# Reading a nanobody interface, one replacement at a time

The surface covered by this nanobody combines helices bearing exposed hydrophobic side chains with an open strand edge and several charged groups. It belongs to an endonuclease domain-containing protein from Saprospirales, and the sequence may represent just one domain. All structures and binding effects here are computed by a prediction model, not measured in a laboratory.

Target: MSYKTVLELARWMRTNPTPAEQIFWSKVRNKKFYGLKFYRQYIIEHSNILGSKSFFISDFYCHQGKTIIEIDGDIHHYQMEYDQLREERLIEMEYNILRFENDLVLNNWNAVESELKRKLLL

Starting nanobody: QVQLVESGGGLVQAGGSLRLSCAASGSIGSFFLAGWYRQAPGKERELVAAIRSSGDSTYYADSVKGRFTISRDNAKNTVYLQMNSLKPEDTAVYYCAASKSKYMDYYWGQGTQVTVSS

Predicted complex (target, then binder):
């Protein structure tokens, strides 16, 4: 997949967030979360095999702790074995991955905030 | 294995309509993102339309906005592209593509030819 296409998809997803993404962004945009800067739909090249590049688009990213933040929809969309090797690749690249369930972001921001503070500030 | 099979292509006069279908088979389950791409001879493959698993969020390239509609039927594991007001510049091979995750490793269909005559 070309980088141009990945950029178009990322731009589209930034301007068309899910309800949970909207809530998360509303809480962290403009350095509102303890002065930290968050990015939406951040593009990471995770492999380059013989000039063929593959990309990951994170829901959110924070440079503090090199932290990827994923807001997963219903757990039924989880692809354990399919994504496990790719996730291991991101970890090898020294990214930290923090996951929140969609429902938690929608209905219990205090729990999300506590975990973000623990991972990003402490 | 996952297979994506496009259908519904063909020859149509300018101003006409076609409906493309993309049926997913195998053990893919739900997709995170599905879309339609097209490639005209001598051109790069371009994104035409995309739909997220929620079904409420759709993307359209500027060249097709208002004329094309992407949709899905989760029970049939099928994605559709309704193409209205077709123009000769819409002539291309149309490919269905889907990703199971945000790692953007796509499964691709074999493509279906759409030819719009003046």
């Amino acid at each position: 997949m070309s980088y141009k296409t990945v950029l178009e998809l990322a731009r589209w997803m930034r301007t068309n967030p899910t309800p949970a993404e909207q809530i998360f962004w509303s809480k962290v945009r403009n350095k509102k979360f303890y002065g930290l800067k968050f990015y939406r739909q951040y593009i990471i090249e995770h492999s380059n095999i013989l000039g063929s590049k593959s990309f990951f688009i994170s829901d959110f990213y924070c440079h503090q702790g090199k932290t990827i933040i994923e807001i997963d929809g219903d757990i039924h969309h989880y692809q354990m074995e399919y994504d496990q090797l790719r996730e291991e690749r991101l970890i090898e690249m020294e990214y930290n991955i923090l996951r929140f369930e969609n429902d938690l972001v929608l209905n219990n921001w205090n729990a999300v905030e506590s975990e973000l503070k623990r991972k990003l500030l402490l | 294995q996952v297979q994506l099979v496009e259908s519904g292509g063909g020859l149509v006069q300018a101003g006409g309509s076609l409906r493309l279908s993309c049926a997913a088979s195998g053990s893919i389950g739900s997709f995170f993102l599905a879309g339609w791409y097209r490639q005209a001879p001598g051109k790069e493959r371009e994104l035409v339309a995309a739909i997220r698993s929620s079904g409420d969020s759709t993307y359209y390239a500027d060249s097709v906005k208002g004329r094309f509609t992407i949709s899905r039927d989760n029970a049939k594991n099928t994605v559709y592209l309704q193409m209205n007001s077709l123009k000769p510049e819409d002539t291309a091979v149309y490919y269905c593509a889907a990703s199971k995750s945000k790692y953007m490793d796509y499964y691709w269909g074999q493509g279906t030819q759409v030819t719009v005559s003046s």

Numbering runs sequentially along each chain, without an antibody scheme. CDR1, CDR2 and CDR3 are the nanobody's binding loops. In each step, a script makes a replacement in the best design so far, and the result is compared with that design.

## The CDR3 aromatic site and the CDR2 edge

Problem 1. In CDR3, Tyr103 lies against the target's His46, Phe56, Asp83, Arg86 and Leu90. What does Y103F do?

Solution. Predicted affinity is essentially unchanged, so the starting design stays. Phenylalanine keeps those neighbours and adds the target's Glu87, suggesting that the ring matters more than its hydroxyl.

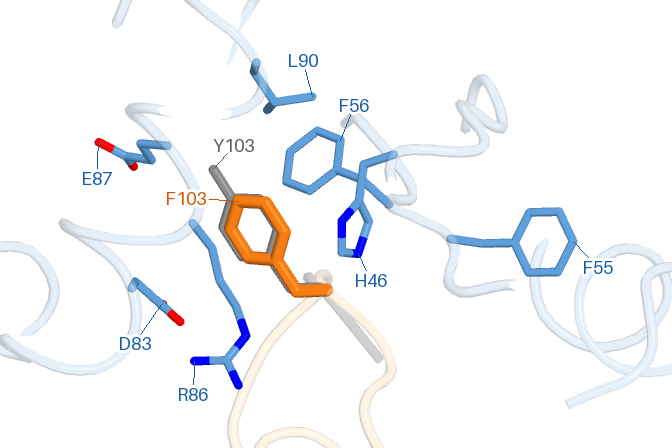
Y103F (old side chain gray, new orange) sits among the target's His46, Phe56, Arg86 and Leu90 (blue). Only one of the repeated predictions is pictured each time, with dashes for its possible hydrogen bonds; only those that persist from model to model count as bonds in the text.

Problem 2. The binder's Ser54, in CDR2, has no lasting contact with the target. How does S54E fare?

Solution. Predicted binding is stronger, and Glu54 is carried forward. The longer, acidic side chain only grazes the target's Thr18, Gly73, Asp74, Ile75 and Asn102. Such light contacts do not explain the gain.

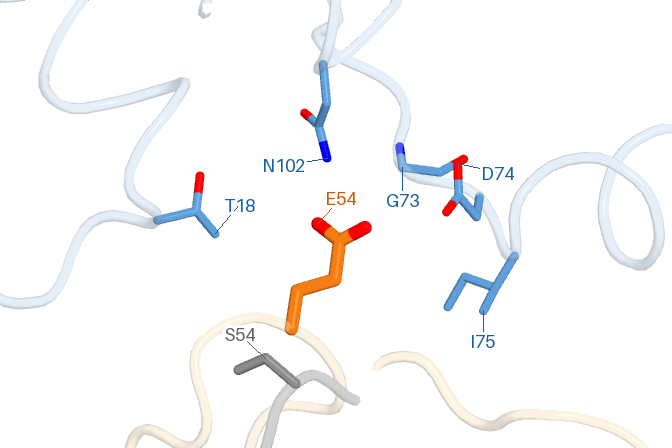
S54E is shown with the target's Thr18, Asp74, Ile75 and Asn102.

Problem 3. Arg52 in CDR2 rests on the target's Trp12 and Met13 and forms a salt bridge with its Glu21. What follows from R52K?

Solution. Predicted affinity holds level, and Arg52 stays. Lysine retains only the Trp12 contact, so the salt bridge appears dispensable in this setting.

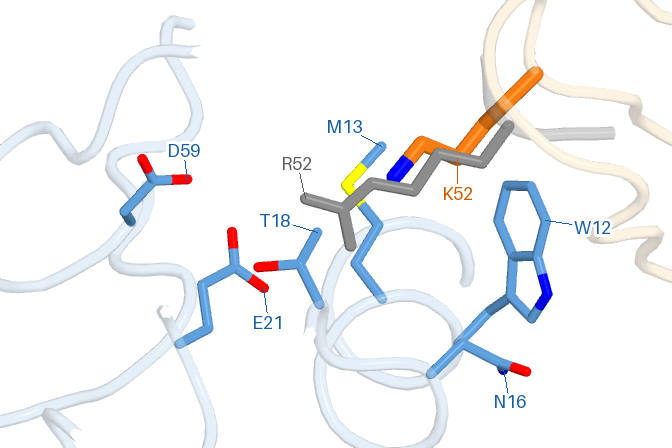
R52K is shown with the target's Trp12, Met13 and Glu21.

Problem 4. Ser53 in CDR2 brushes the target's Ile75. Does S53T make a difference?

Solution. Predicted binding is much the same, and serine remains. Threonine also just brushes Ile75, so its extra methyl apparently finds little to grip.

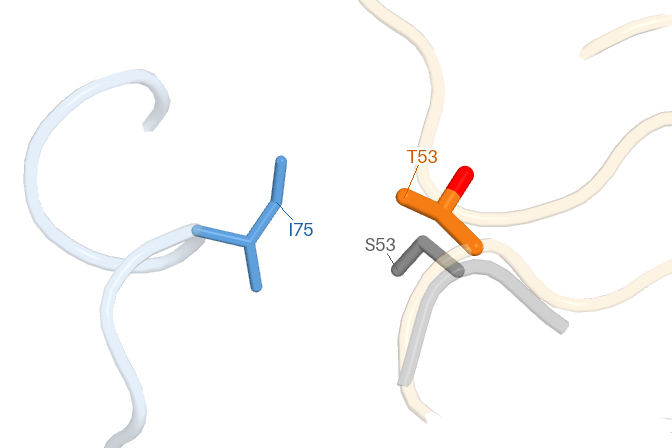
S53T appears beside the target's Ile75.

Problem 5. With Glu54 in the binder, Tyr103 keeps its neighbours and hydrogen-bonds to the backbone of the target's Glu87. What does Y103F do now?

Solution. Predicted affinity again shows no clear change, and tyrosine stays. Phenylalanine loses the bond but lies against Glu87 and the same neighbours, which probably suffices.

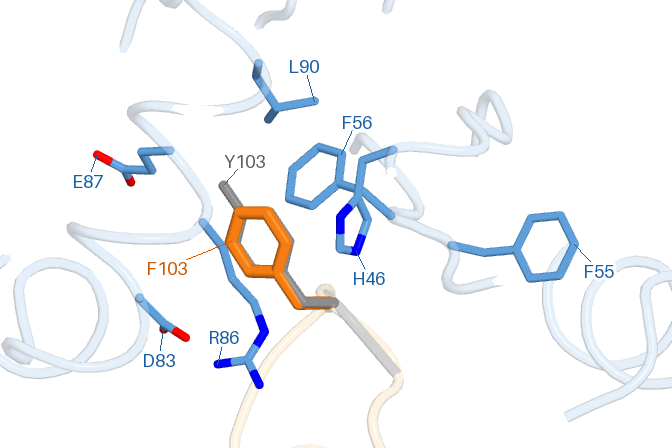
Y103F is shown with the target's Phe56, Arg86, Glu87 and Leu90.

## The rim beside CDR1 and CDR2

Problem 6. Ser30 in CDR1 leans on the target's Ile75. What happens with S30G?

Solution. Predicted binding is about as strong as before, and Ser30 is retained. Glycine makes no persistent contact, implying that the serine's small patch contributes little.

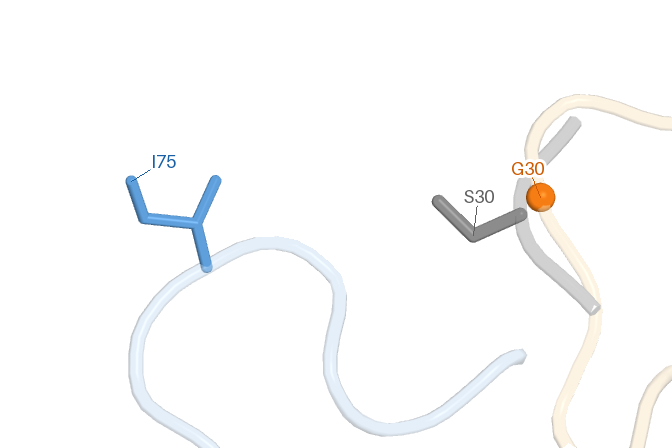
S30G appears near the target's Ile75.

Problem 7. Gly55 in CDR2 has no regular partner on the target. What is the effect of G55N?

Solution. Predicted affinity rises, and Asn55 joins Glu54 in the best design so far. Asparagine hydrogen-bonds to the backbone of the target's Asn16 and Pro17 and rests on its Thr18. An amide suits exposed loop backbone, and these bonds plausibly supply the gain, even though the binder's Glu54 now sits near the target's like-charged Glu21.

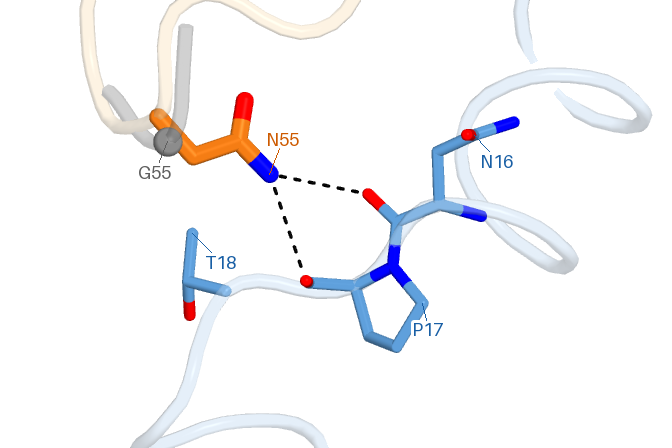
G55N is shown with the target's Asn16, Pro17 and Thr18.

## CDR3 and the neighbouring CDR1

Problem 8. Lys102 in CDR3 touches the target's Phe56, pairs backbone to backbone with its Ile57, and forms salt bridges with its Asp59 and Glu70. How does K102R compare?

Solution. Predicted binding is stronger, so Arg102 is carried forward. Arginine keeps the Phe56 contact, backbone pairing and Asp59 bridge, while trading Glu70 for the target's Glu21. It adds hydrogen bonds to the target's Gln41 and the backbone of Ile57 and Ser58. Its broad guanidinium group can serve several acceptors at once, which likely suits this acidic site. Elsewhere, the binder's Tyr59 gains a hydrogen bond to the target's Glu8.

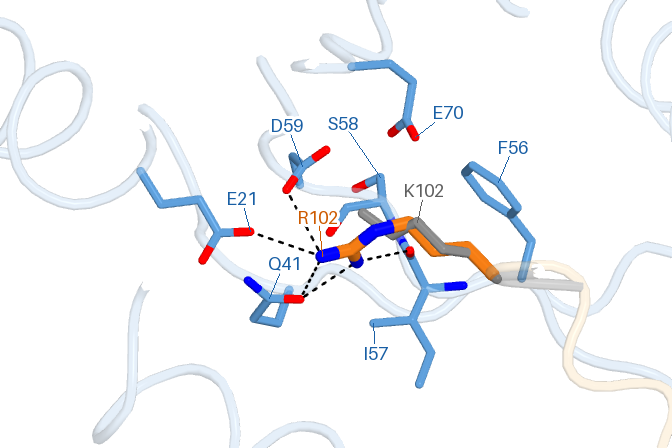
K102R is shown with the target's Glu21, Gln41, Ile57, Ser58, Asp59 and Glu70.

Problem 9. Asp105 in CDR3 hydrogen-bonds to the target's Ser54 and forms a salt bridge with its Arg86. What does D105N do?

Solution. Predicted affinity hardly moves, and aspartate stays. Neutral asparagine loses both bonds but still lies against Arg86. Water may compete for these polar groups, leaving their pairing worth little.

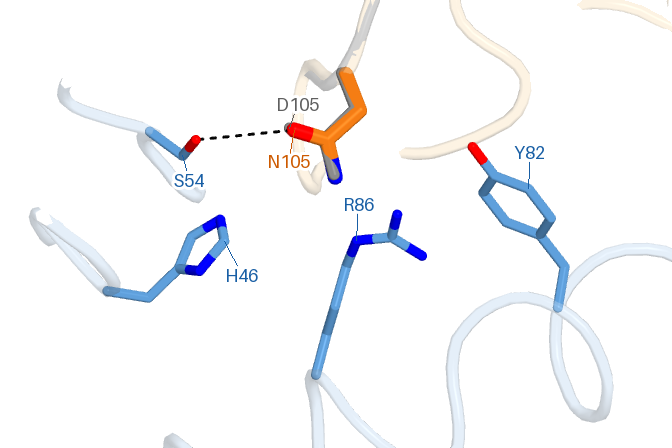
D105N is shown with the target's Ser54 and Arg86.

Problem 10. Ile28 in CDR1 only skims the target's Gln79. How does I28T fare?

Solution. Predicted binding is comparable, and Ile28 remains. The smaller, polar threonine has no lasting contact, consistent with a position at the margin of the interface.

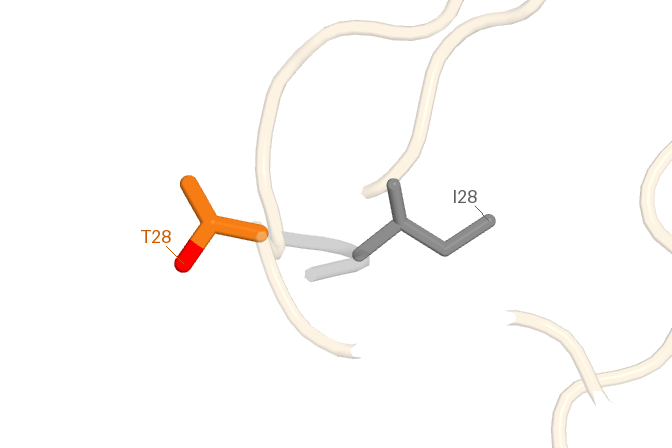
I28T is shown with the old binder laid onto the new pose and no target residue close enough to draw.

Problem 11. Met104 in CDR3 nestles against the target's Met1 and Ile57. What follows from M104Y?

Solution. Predicted affinity falls sharply, and the replacement is dropped. Tyrosine keeps both contacts and reaches the target's Leu9. However, the binder's Arg102, while gaining a bridge to the target's Glu70, loses hydrogen bonds to Gln41 and the backbone of Ile57 and Ser58. The rigid ring probably crowds the site and disturbs the loop.

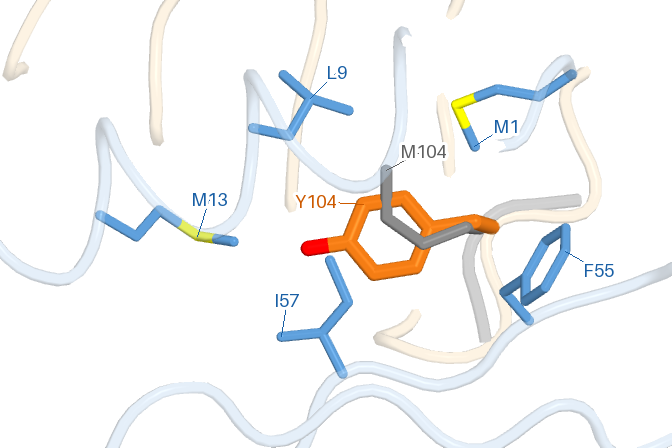
M104Y is shown with the target's Met1, Leu9 and Ile57.

Problem 12. The binder's Tyr103 keeps its usual neighbours and now makes a backbone hydrogen bond to the target's His46. What does Y103F do in this setting?

Solution. There is no clear shift in predicted affinity, so tyrosine stays. The His46 bond disappears, but the ring keeps its packing and adds the target's Glu87, again suggesting that packing dominates.

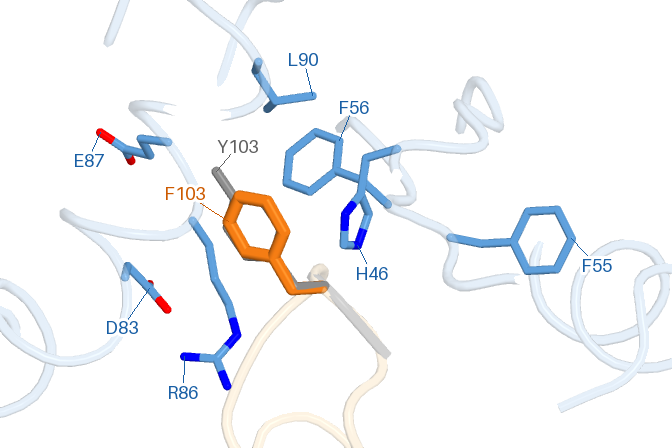
Y103F is shown with the target's His46, Phe56, Glu87 and Leu90.

Problem 13. Leu33 in CDR1 sits against the target's Leu9 and Trp12. What happens with L33F?

Solution. Predicted binding is far weaker, and leucine is retained. Phenylalanine touches the same residues, while the binder's Arg102 loses its bond to the target's Ser58 backbone. These contacts hardly explain so large a loss, though the ring may be too bulky here.

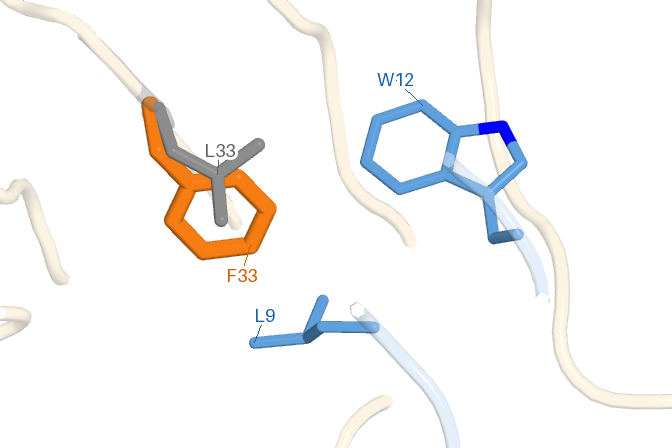
L33F is shown with the target's Leu9 and Trp12.

Problem 14. The binder's Asp105 still bonds to the target's Ser54 and Arg86. How does D105E compare?

Solution. Predicted affinity stays about level, and Asp105 remains. Glutamate keeps the Arg86 salt bridge, gives up Ser54 and touches the target's His46. The position seems tolerant of both extra length and lost charge.

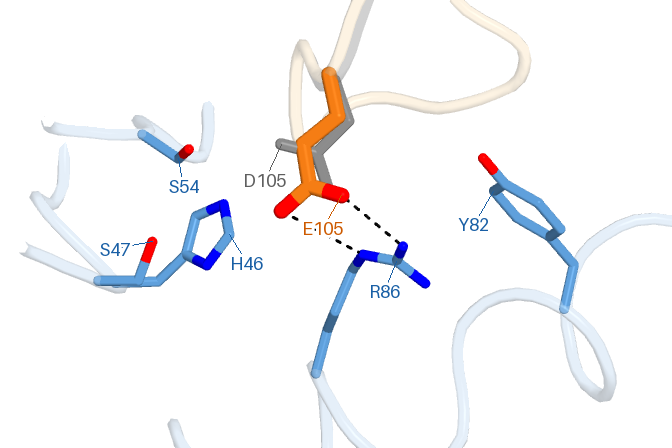
D105E is shown with the target's His46, Ser54 and Arg86.

Problem 15. Phe31 in CDR1 makes only glancing contact with the target's Ile75. What is the effect of F31N?

Solution. Predicted affinity falls steeply, so Phe31 stays. Asparagine hydrogen-bonds to the target's Asp72, but the binder's Ser30 loses its hold on the target's Ile75 and Gln79, and the binder's Phe32 leaves the target's Met13. The original ring may support the shape of CDR1, which would explain its importance despite so little direct contact.

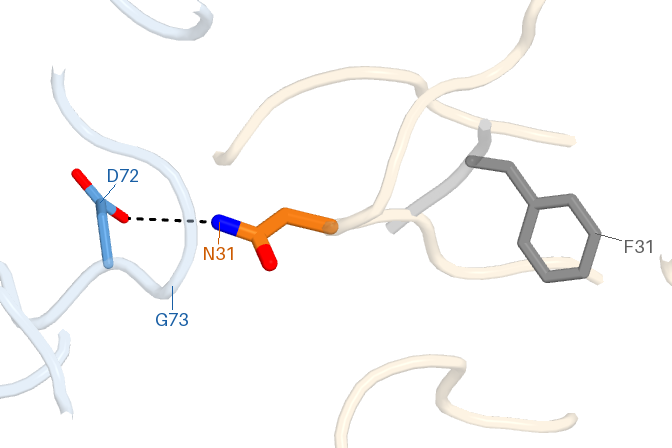
F31N is shown near the target's Asp72 and Gly73, with the old binder laid onto the new pose.

Problem 16. The binder's Met104 rests on the target's Met1 and Ile57. What does M104L do?

Solution. Predicted binding is similar, and methionine stays. Leucine keeps only the Ile57 contact. Set beside the tyrosine result, this suggests a site suited to moderately sized, nonaromatic hydrophobic side chains.

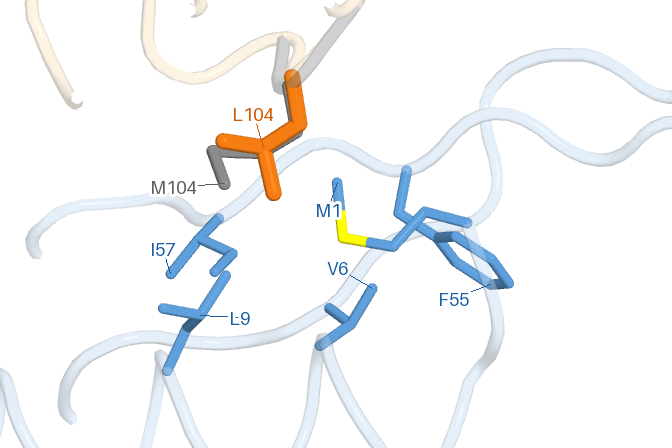
M104L is shown with the target's Met1, Leu9 and Ile57.

Problem 17. The binder's Ser30 touches the target's Ile75 and now makes a backbone hydrogen bond to its Gln79. How does S30G fare here?

Solution. Predicted affinity is effectively unchanged, and serine remains. Glycine merely grazes the target's Tyr78 and Gln79. Losing Ser30's contacts seems cheap, so that loss alone is unlikely to explain the F31N result.

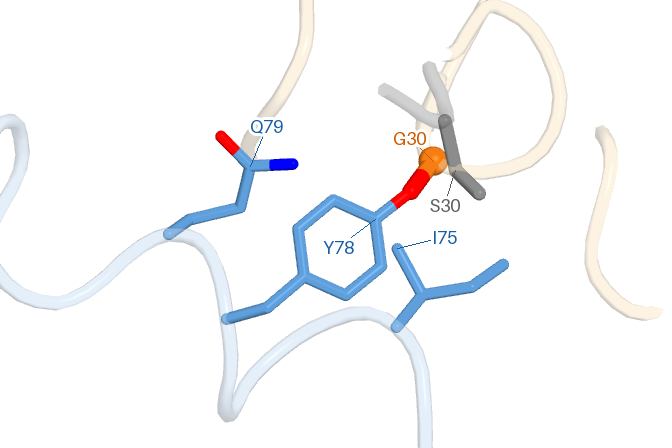
S30G is shown with the target's Ile75, Tyr78 and Gln79.

## The tyrosines of CDR2 and CDR3

Problem 18. Tyr59 in CDR2 lies against the target's Glu8 and Trp12 and hydrogen-bonds to Glu8. What follows from Y59F?

Solution. Predicted binding holds steady, and Tyr59 stays. Phenylalanine keeps Trp12 but loses Glu8, so the hydroxyl's bond appears to add little.

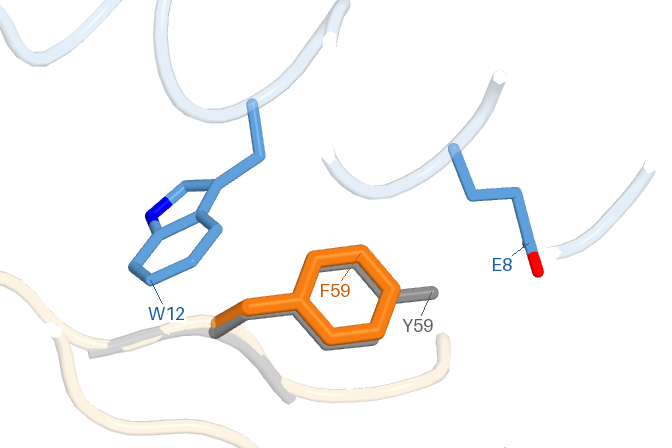
Y59F is shown with the target's Glu8 and Trp12.

Problem 19. The binder's Tyr103 contacts the target's His46, Phe56, Asp83, Arg86 and Leu90, with a backbone hydrogen bond to His46. What happens with Y103W?

Solution. Predicted affinity is about the same, and tyrosine is kept. Tryptophan loses the bond and the Asp83 contact but retains the other packing. This site apparently accommodates aromatic rings of different sizes.

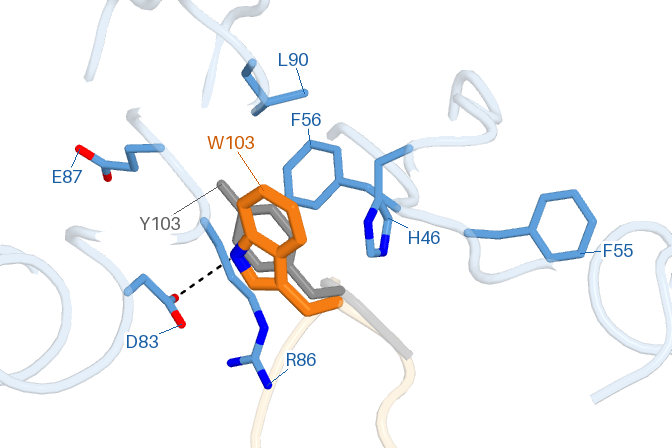
Y103W is shown with the target's His46, Phe56, Arg86 and Leu90.

## What this target wants from a binder

The best design overall carries S54E/G55N/K102R. Its predicted binding is far stronger than that of the starting nanobody, and its interface is modelled with confidence.

Final nanobody: QVQLVESGGGLVQAGGSLRLSCAASGSIGSFFLAGWYRQAPGKERELVAAIRSENDSTYYADSVKGRFTISRDNAKNTVYLQMNSLKPEDTAVYYCAASKSRYMDYYWGQGTQVTVSS

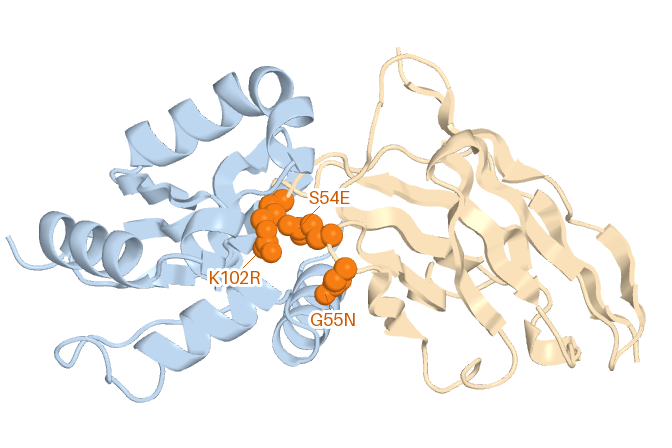
The final complex shows the target in pale blue, the binder in pale orange and the changed side chains as orange spheres.

In CDR3, the predictions favor arginine at 102, bonding to the target's strand edge and the acidic Glu21 and Asp59. Beside it, they accept any tested aromatic at 103 and methionine or leucine at 104. In CDR2, they favor asparagine at 55, facing the target's loop backbone, and glutamate at 54, for reasons that remain unclear.

The target's helix bearing Leu9, Trp12 and Met13 is covered by binder residues including Phe32, Leu33, Ala50, Arg52 and Tyr59. The predictions favor keeping leucine at 33 and, nearby, phenylalanine at 31. Binder positions 28, 30, 52, 53, 59 and 105 tolerate the modest replacements tried, even when a hydrogen bond or salt bridge is lost.

The predictions argue against bulky rings at binder positions 33 and 104, and against a small polar side chain at 31, even one that gains a hydrogen bond.